# Mutating a minibinder against a bacterial PadR domain

The target, the N-terminal domain-containing protein of a bacterial PadR transcription regulator, had the sequence: MGKKVEPLTESYFYILLCLANGPNHGYGIMQRTKELSAGEVKIGSGTMYGATGNMTKKGWIVESKGSTEDSDRRRMYELTEEGREILDTEIRRLRRLLADAEEVLEGK

The starting 65-residue minibinder had the sequence: GLSEADKAALMAEFEAFKEEMLALNGQNPDMANTFDAAMDDWRYLTPDQFDEPFESFRSEELAAQ

The two are predicted to dock like this:
Amino acid sequence: MGKKVEPLTESYFYILLCLANGPNHGYGIMQRTKELSAGEVKIGSGTMYGATGNMTKKGWIVESKGSTEDSDRRRMYELTEEGREILDTEIRRLRRLLADAEEVLEGK
Amino acid sequence: GLSEADKAALMAEFEAFKEEMLALNGQNPDMANTFDAAMDDWRYLTPDQFDEPFESFRSEELAAQ
Repeated sequence: MGKKVEPLTESYFYILLCLANGPNHGYGIMQRTKELSAGEVKIGSGTMYGATGNMTKKGWIVESKGSTEDSDRRRMYELTEEGREILDTEIRRLRRLLADAEEVLEGK
Repeated sequence: GLSEADKAALMAEFEAFKEEMLALNGQNPDMANTFDAAMDDWRYLTPDQFDEPFESFRSEELAAQ
């Protein structure tokens, strides 16, 4: 029983990564992605809000109840256990790719 | 930068844009949710924070048309 995991787009990767340490909202995820990637990755707004809908349907994230304030108006998202597994699997894939590249380039 | 009044006017234009896109796309519920999620988030942004995400969303949707 092997789990087939397709590679994540950079946008999906950063959305999951930005939620790894706690819930956030769409604008916050976009800003954090830009910070983490030193401006190299910018999630477009259409992509951002479409992705959260898709990831919610996949069970990778859920809308949290929000804060104790009037947060019912703003959507907050948090990573599910499955979403964390997807992120971890992608990280292992990236480590393997890097290791293979280093082996070929150093063996040359 | 944008004022609060400028943002309010743009949000109203966005509501109209949402209805136009839904009419063209059979009232697709996934599309409706995408628009609503954006607006739910944008209500809490200052006008300075709002400008870029708004323009990005509109550009992406028009290009997909």

The site comprised the target's helical residues Tyr27, Ser45, Gly46, Thr47, Tyr49 and Lys57, bordered by loops carrying His25, Gly44, Arg74 and Arg75. The binder met it mainly with its second and third helices. All structures and effects described here are computed predictions, untested by experiment. Each variant was compared with the parent, the best design up to that point.

1. D41N was predicted to bind far more weakly than the parent. Binder Asp41 had hydrogen-bonded to the target's His25 and Tyr49 and to the backbone of Gly26 and Tyr27. With asparagine, no reliable complex emerged. The two side chains are similar in size, so this site probably needs the charged carboxylate, whose oxygens both accept hydrogen bonds.

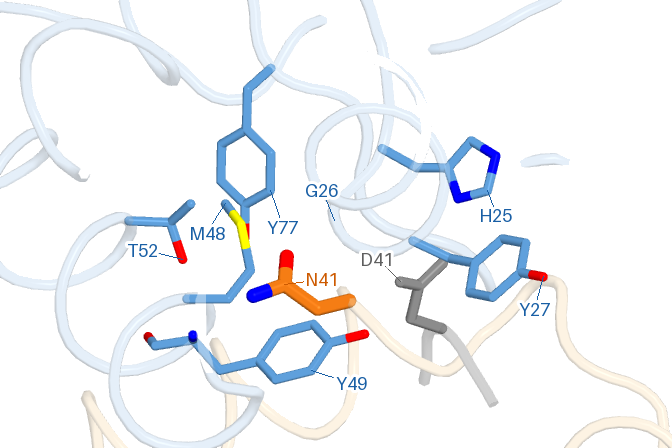
D41N overlaid on the parent's pose near target His25, Gly26, Tyr27 and Tyr49, with the old side chain gray, the new one orange and target residues blue. Only one of the repeated predictions is pictured each time, with dashes for its possible hydrogen bonds; the description keeps to bonds found in a majority of the models.

2. T34D/A37E/A38Y/Y44E also bound much more weakly in the model, with no dependable placement. Binder Thr34, Ala37 and Ala38 had lain against target Tyr49, and binder Tyr44 against target Arg73 and Arg74. Charge or bulk may have spoiled the close fit around Tyr49, though no single mutation could be blamed.

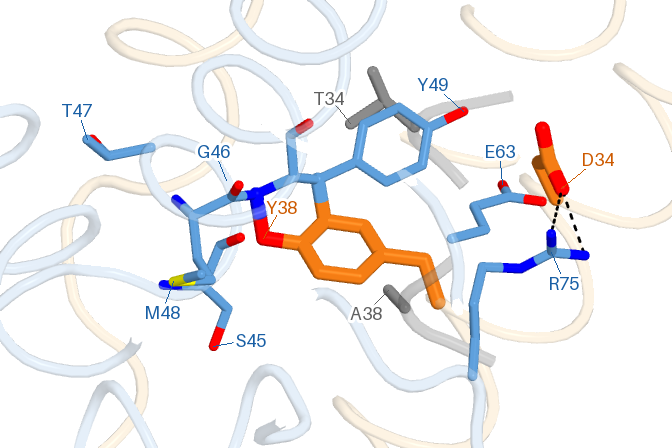
A38Y and T34D near target Gly46, Tyr49 and Arg75.

3. For N33D/D40W/P53Y/S56Y, predicted binding fell sharply and the pose became uncertain. Binder Asn33 and Asp40 had made polar contacts with target Arg75, while binder Pro53 and Ser56 had hydrogen-bonded to target Ser45. The variant removed a salt bridge and introduced bulky rings, either of which could have been costly.

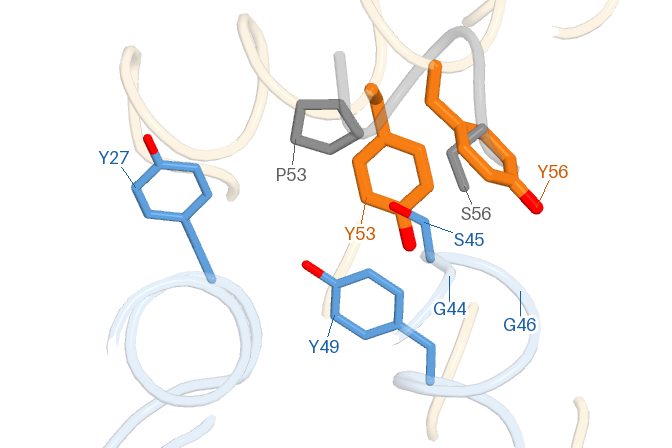
S56Y and P53Y overlaid on the parent's pose near target Tyr27 and Ser45.

4. W42L left predicted binding essentially unchanged, and the parent was retained. Binder Trp42 had packed against target Tyr49 and hydrogen-bonded to it, whereas leucine only grazed the ring. Binder Thr34 also lost contact with target Gly50. The indole and its hydrogen bond appeared dispensable.

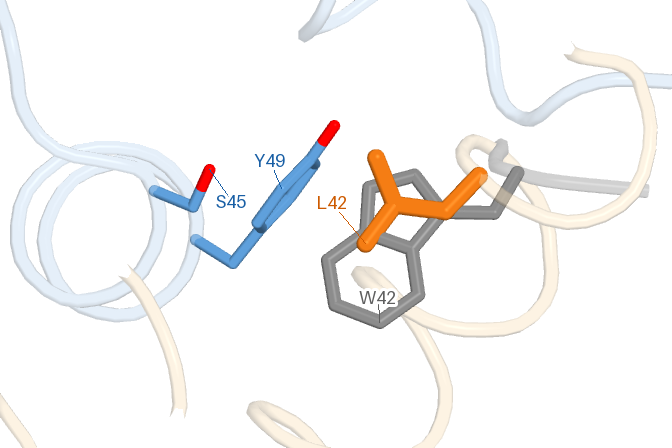
W42L beside target Ser45 and Tyr49.

5. N28D/W42F/R43G/P53E was predicted to bind much more weakly and gave no trustworthy complex. Of these binder residues, only Trp42 and Pro53 had steadily touched the target, at Tyr49 and at Tyr27 and Ser45, respectively. Glycine may have destabilized the second helix, or glutamate may have suited the Tyr27 surface poorly.

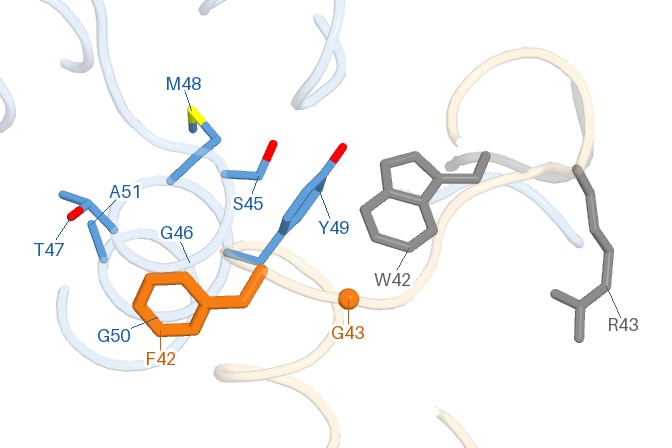
W42F and R43G overlaid on the parent's pose near target Ser45 and Tyr49.

6. N33E was predicted to bind more tightly and became the parent. On the binder's second helix, the hydrogen bond from Asn33 to target Arg75 gave way to a salt bridge. That attraction plausibly outweighed the new glutamate's proximity to the like-charged target Glu63.

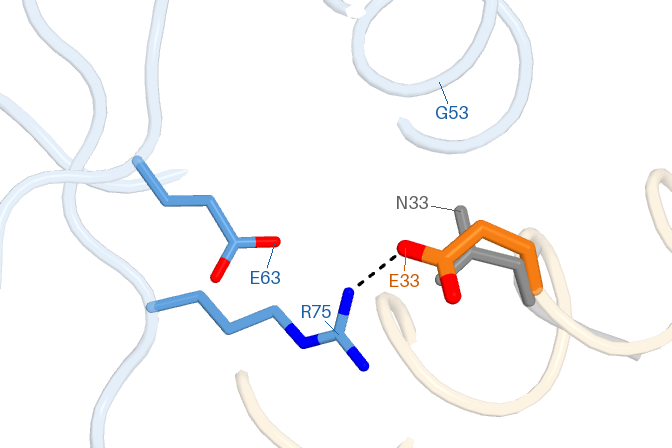
N33E near target Glu63 and Arg75.

7. Q49K greatly weakened predicted binding. Binder Gln49, in the third helix, had rested against target Tyr27, but the lysine variant could not be placed with confidence. A positive charge may be unwelcome near the target's arginine-rich loop, although the original contact alone did not explain so large a loss.

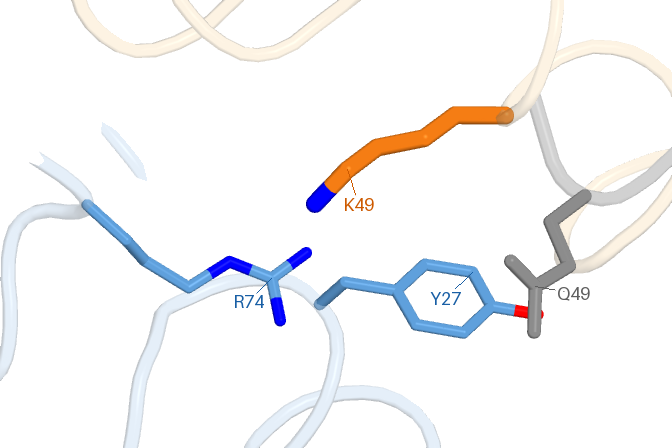
Q49K overlaid on the parent's pose near target Tyr27 and Arg74.

8. With F57D, the modelled binding was again far weaker, and no clear pose remained. Binder Phe57 had covered target Ser45, Gly46 and Tyr49. Glycine leaves a flat patch of backbone that an aromatic ring can lie against. Aspartate would cover less of it and be costly to bury.

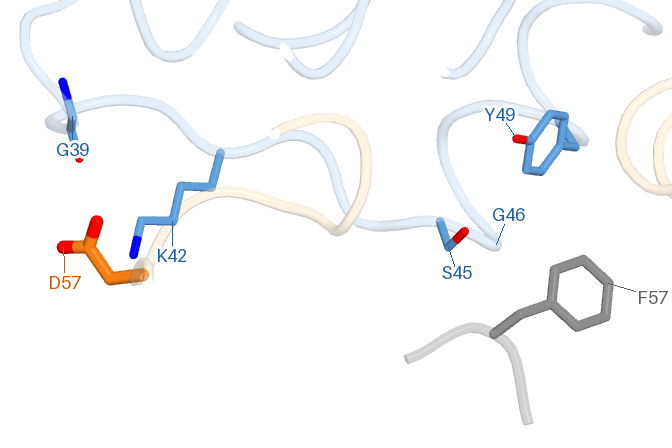
F57D overlaid on the parent's pose near target Ser45, Gly46 and Tyr49.

9. N28D/D51A/P53Q/E61L was predicted to bind more tightly, and all four mutations were carried forward. Binder Gln53 kept proline's packing on target Tyr27 and hydrogen-bonded to target Ser45. Binder Leu61 brushed target Gly46, while positions 28 and 51 made no lasting contact. Elsewhere, binder Trp42 gained packing on target Ser45, and binder Phe57 lost it on target Tyr49. The improvement could not be assigned to one mutation.

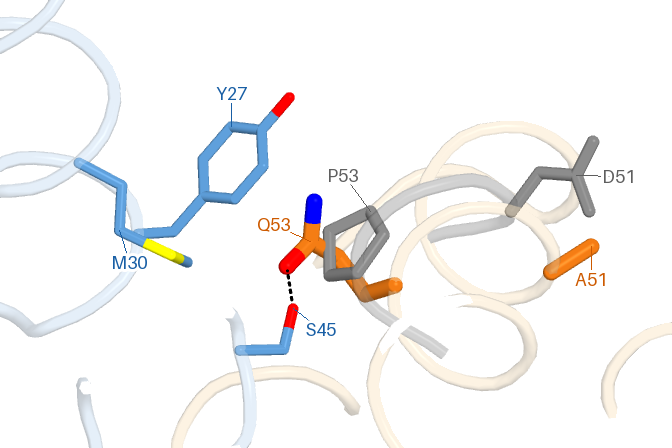
P53Q and D51A with target Tyr27, Met30 and Ser45.

10. A38W/D40Q/Y44A/Q53Y caused a large drop in predicted binding and left the complex ill-defined. It removed binder Asp40's salt bridge to target Arg75 and binder Tyr44's packing on target Arg73 and Arg74. It also put large rings where the binder had met target Tyr49 and Tyr27, so both lost contacts and crowding may have contributed.

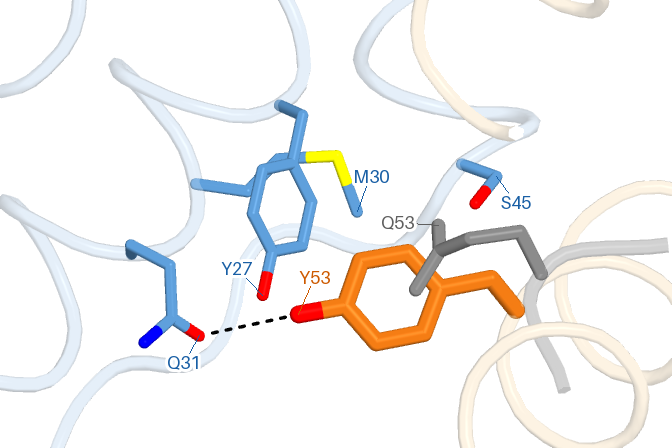
Q53Y near target Tyr27, Met30 and Ser45.

11. L24K/D28N/T46S/L61M was predicted to bind about as well as the parent and was not kept. Of these binder positions, only Leu61 had reached the target, faintly at Gly46, and methionine lost that touch. The neutral result was consistent with their lying outside the main interface.

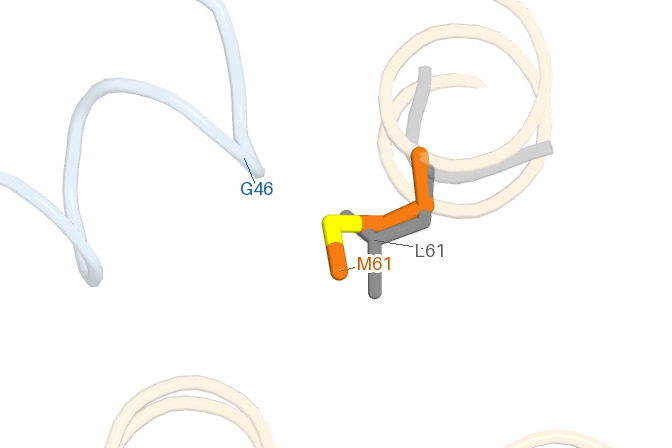
L61M near target Gly46.

12. Predicted binding was far weaker for T34W/A37E/A38M/D41L, which found no convincing pose. The small binder residues against target Tyr49 were all enlarged. Leucine also could not reproduce binder Asp41's hydrogen bonds or the salt bridge it made to target Arg74 in this parent. Given variant 1, losing Asp41 might alone have sufficed.

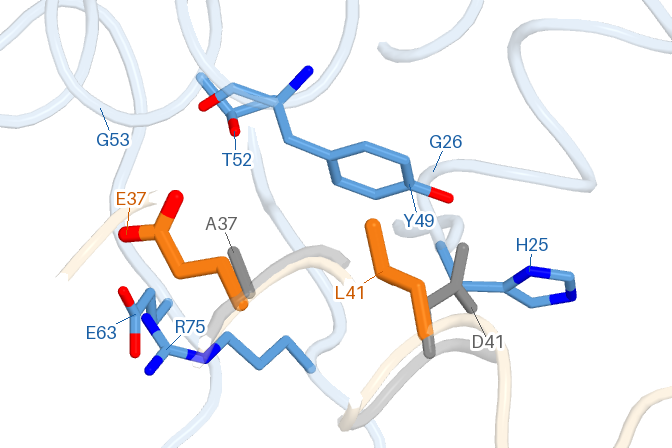
D41L and A37E overlaid on the parent's pose near target His25, Tyr49 and Arg75.

13. E33S/D36H/A38L/E60Y was likewise expected to bind much more weakly, and its placement was unreliable. Binder Glu60 had hydrogen-bonded to the target's Ser45, Gly46 and Thr47 backbone and to Thr47's side chain. A carboxylate suits such exposed amides at the start of a helix far better than tyrosine does. However, binder Ala38 was also enlarged beside target Tyr49, and acidic residues near target Arg75 were removed, so the cause remained unresolved.

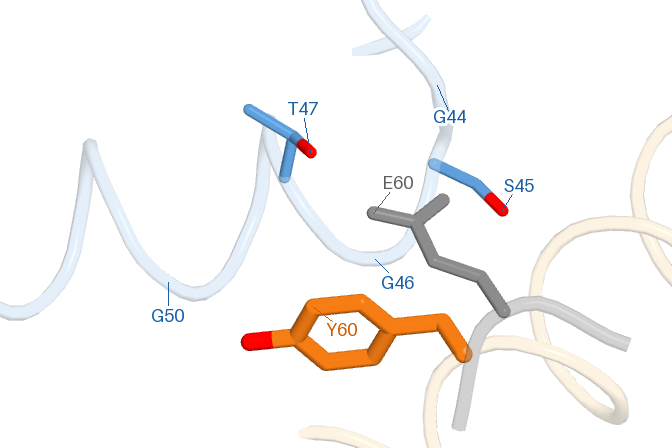
E60Y near target Gly44, Ser45, Gly46 and Thr47.

14. W42L, made in the current parent, was predicted to bind more tightly and was adopted. Binder Leu42 gave up tryptophan's hydrogen bond to target Tyr49 and its contact with target Ser45, but now packed against Tyr49. Binder Asp41 shifted its packing from target Gly26 to His25, and binder Gln53 and Phe57 gained backbone hydrogen bonds to target Ser45. The contrast with variant 4 suggested that leucine's benefit depended on the mutations acquired since.

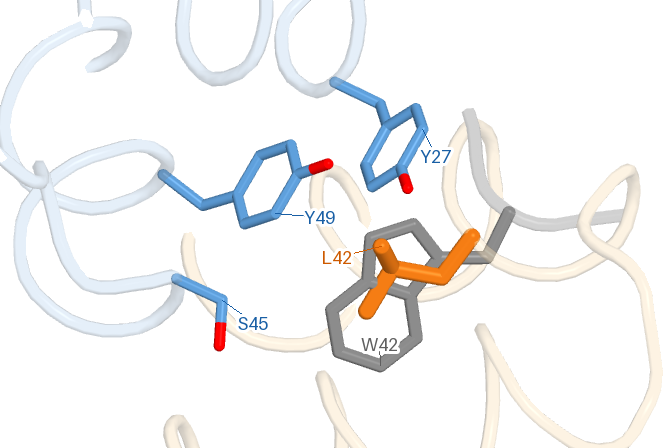
W42L with target Tyr27, Ser45 and Tyr49.

15. E33S made no appreciable difference to predicted binding, so glutamate stayed. Binder Ser33 lost the salt bridge to target Arg75 and formed no steady replacement. The bridge that accompanied the gain in variant 6 thus seemed unnecessary in this parent, perhaps because binder Asp40 also paired with Arg75.

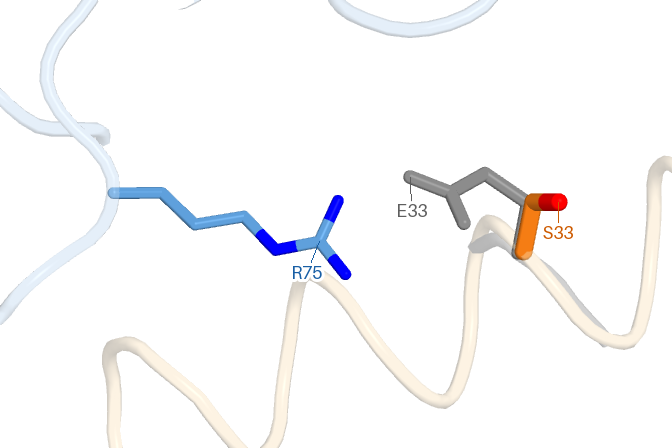
E33S near target Arg75.

16. Q53W was predicted to bind more weakly and was set aside. Binder Trp53 kept glutamine's contacts with target Tyr27 and Ser45 and extended to target Met30 and Tyr49. However, binder Asp41 lost its hydrogen bond and packing with target His25, and binder Leu42 no longer packed on target Tyr49. The large ring apparently gained surface at the expense of more valuable contacts.

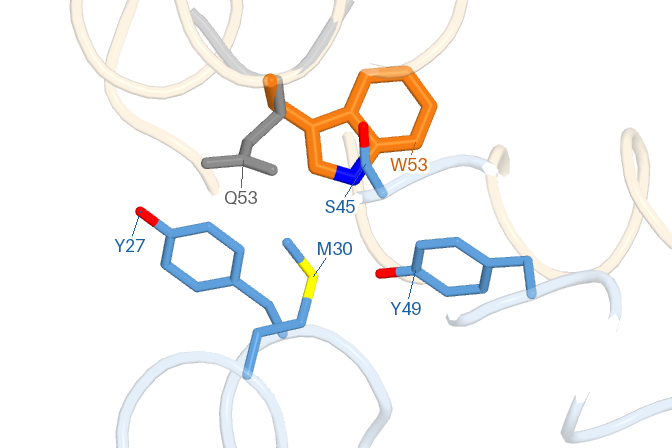
Q53W among target Tyr27, Met30, Ser45 and Tyr49.

The best design was variant 14, N28D/N33E/W42L/D51A/P53Q/E61L relative to the start. It had a confidently modelled interface and was predicted to bind far more tightly than the starting design. Its sequence was: GLSEADKAALMAEFEAFKEEMLALNGQDPDMAETFDAAMDDLRYLTPDQFAEQFESFRSELLAAQ

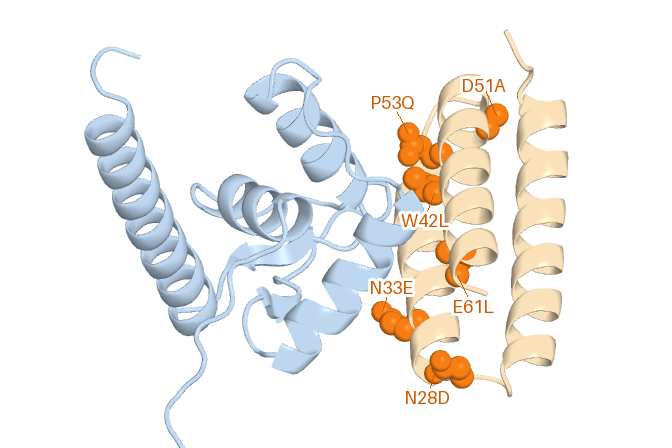
The final complex, with the target pale blue, the binder pale orange and side chains that differ from the start as orange spheres.

The predictions favored an aspartate at binder position 41, hydrogen-bonded to target His25, Tyr49 and the Gly26–Tyr27 backbone, and a nonpolar ring at position 57 over target Ser45 and Gly46. Around target Tyr49, the best design kept small residues at binder positions 34, 37 and 38, and leucine at 42. It also kept binder Glu60 against target Ser45–Thr47 and binder Asp40 against target Arg75. Support for the small residues and these last two acids came only from contacts and combined mutations. Glutamate at binder position 33 helped initially but later proved replaceable by serine.

The models disfavored neutralizing binder Asp41, placing lysine at position 49 or aspartate at 57, and enlarging Gln53 to tryptophan. Overall, they preferred well-placed carboxylates and close packing of modest side chains to added bulk.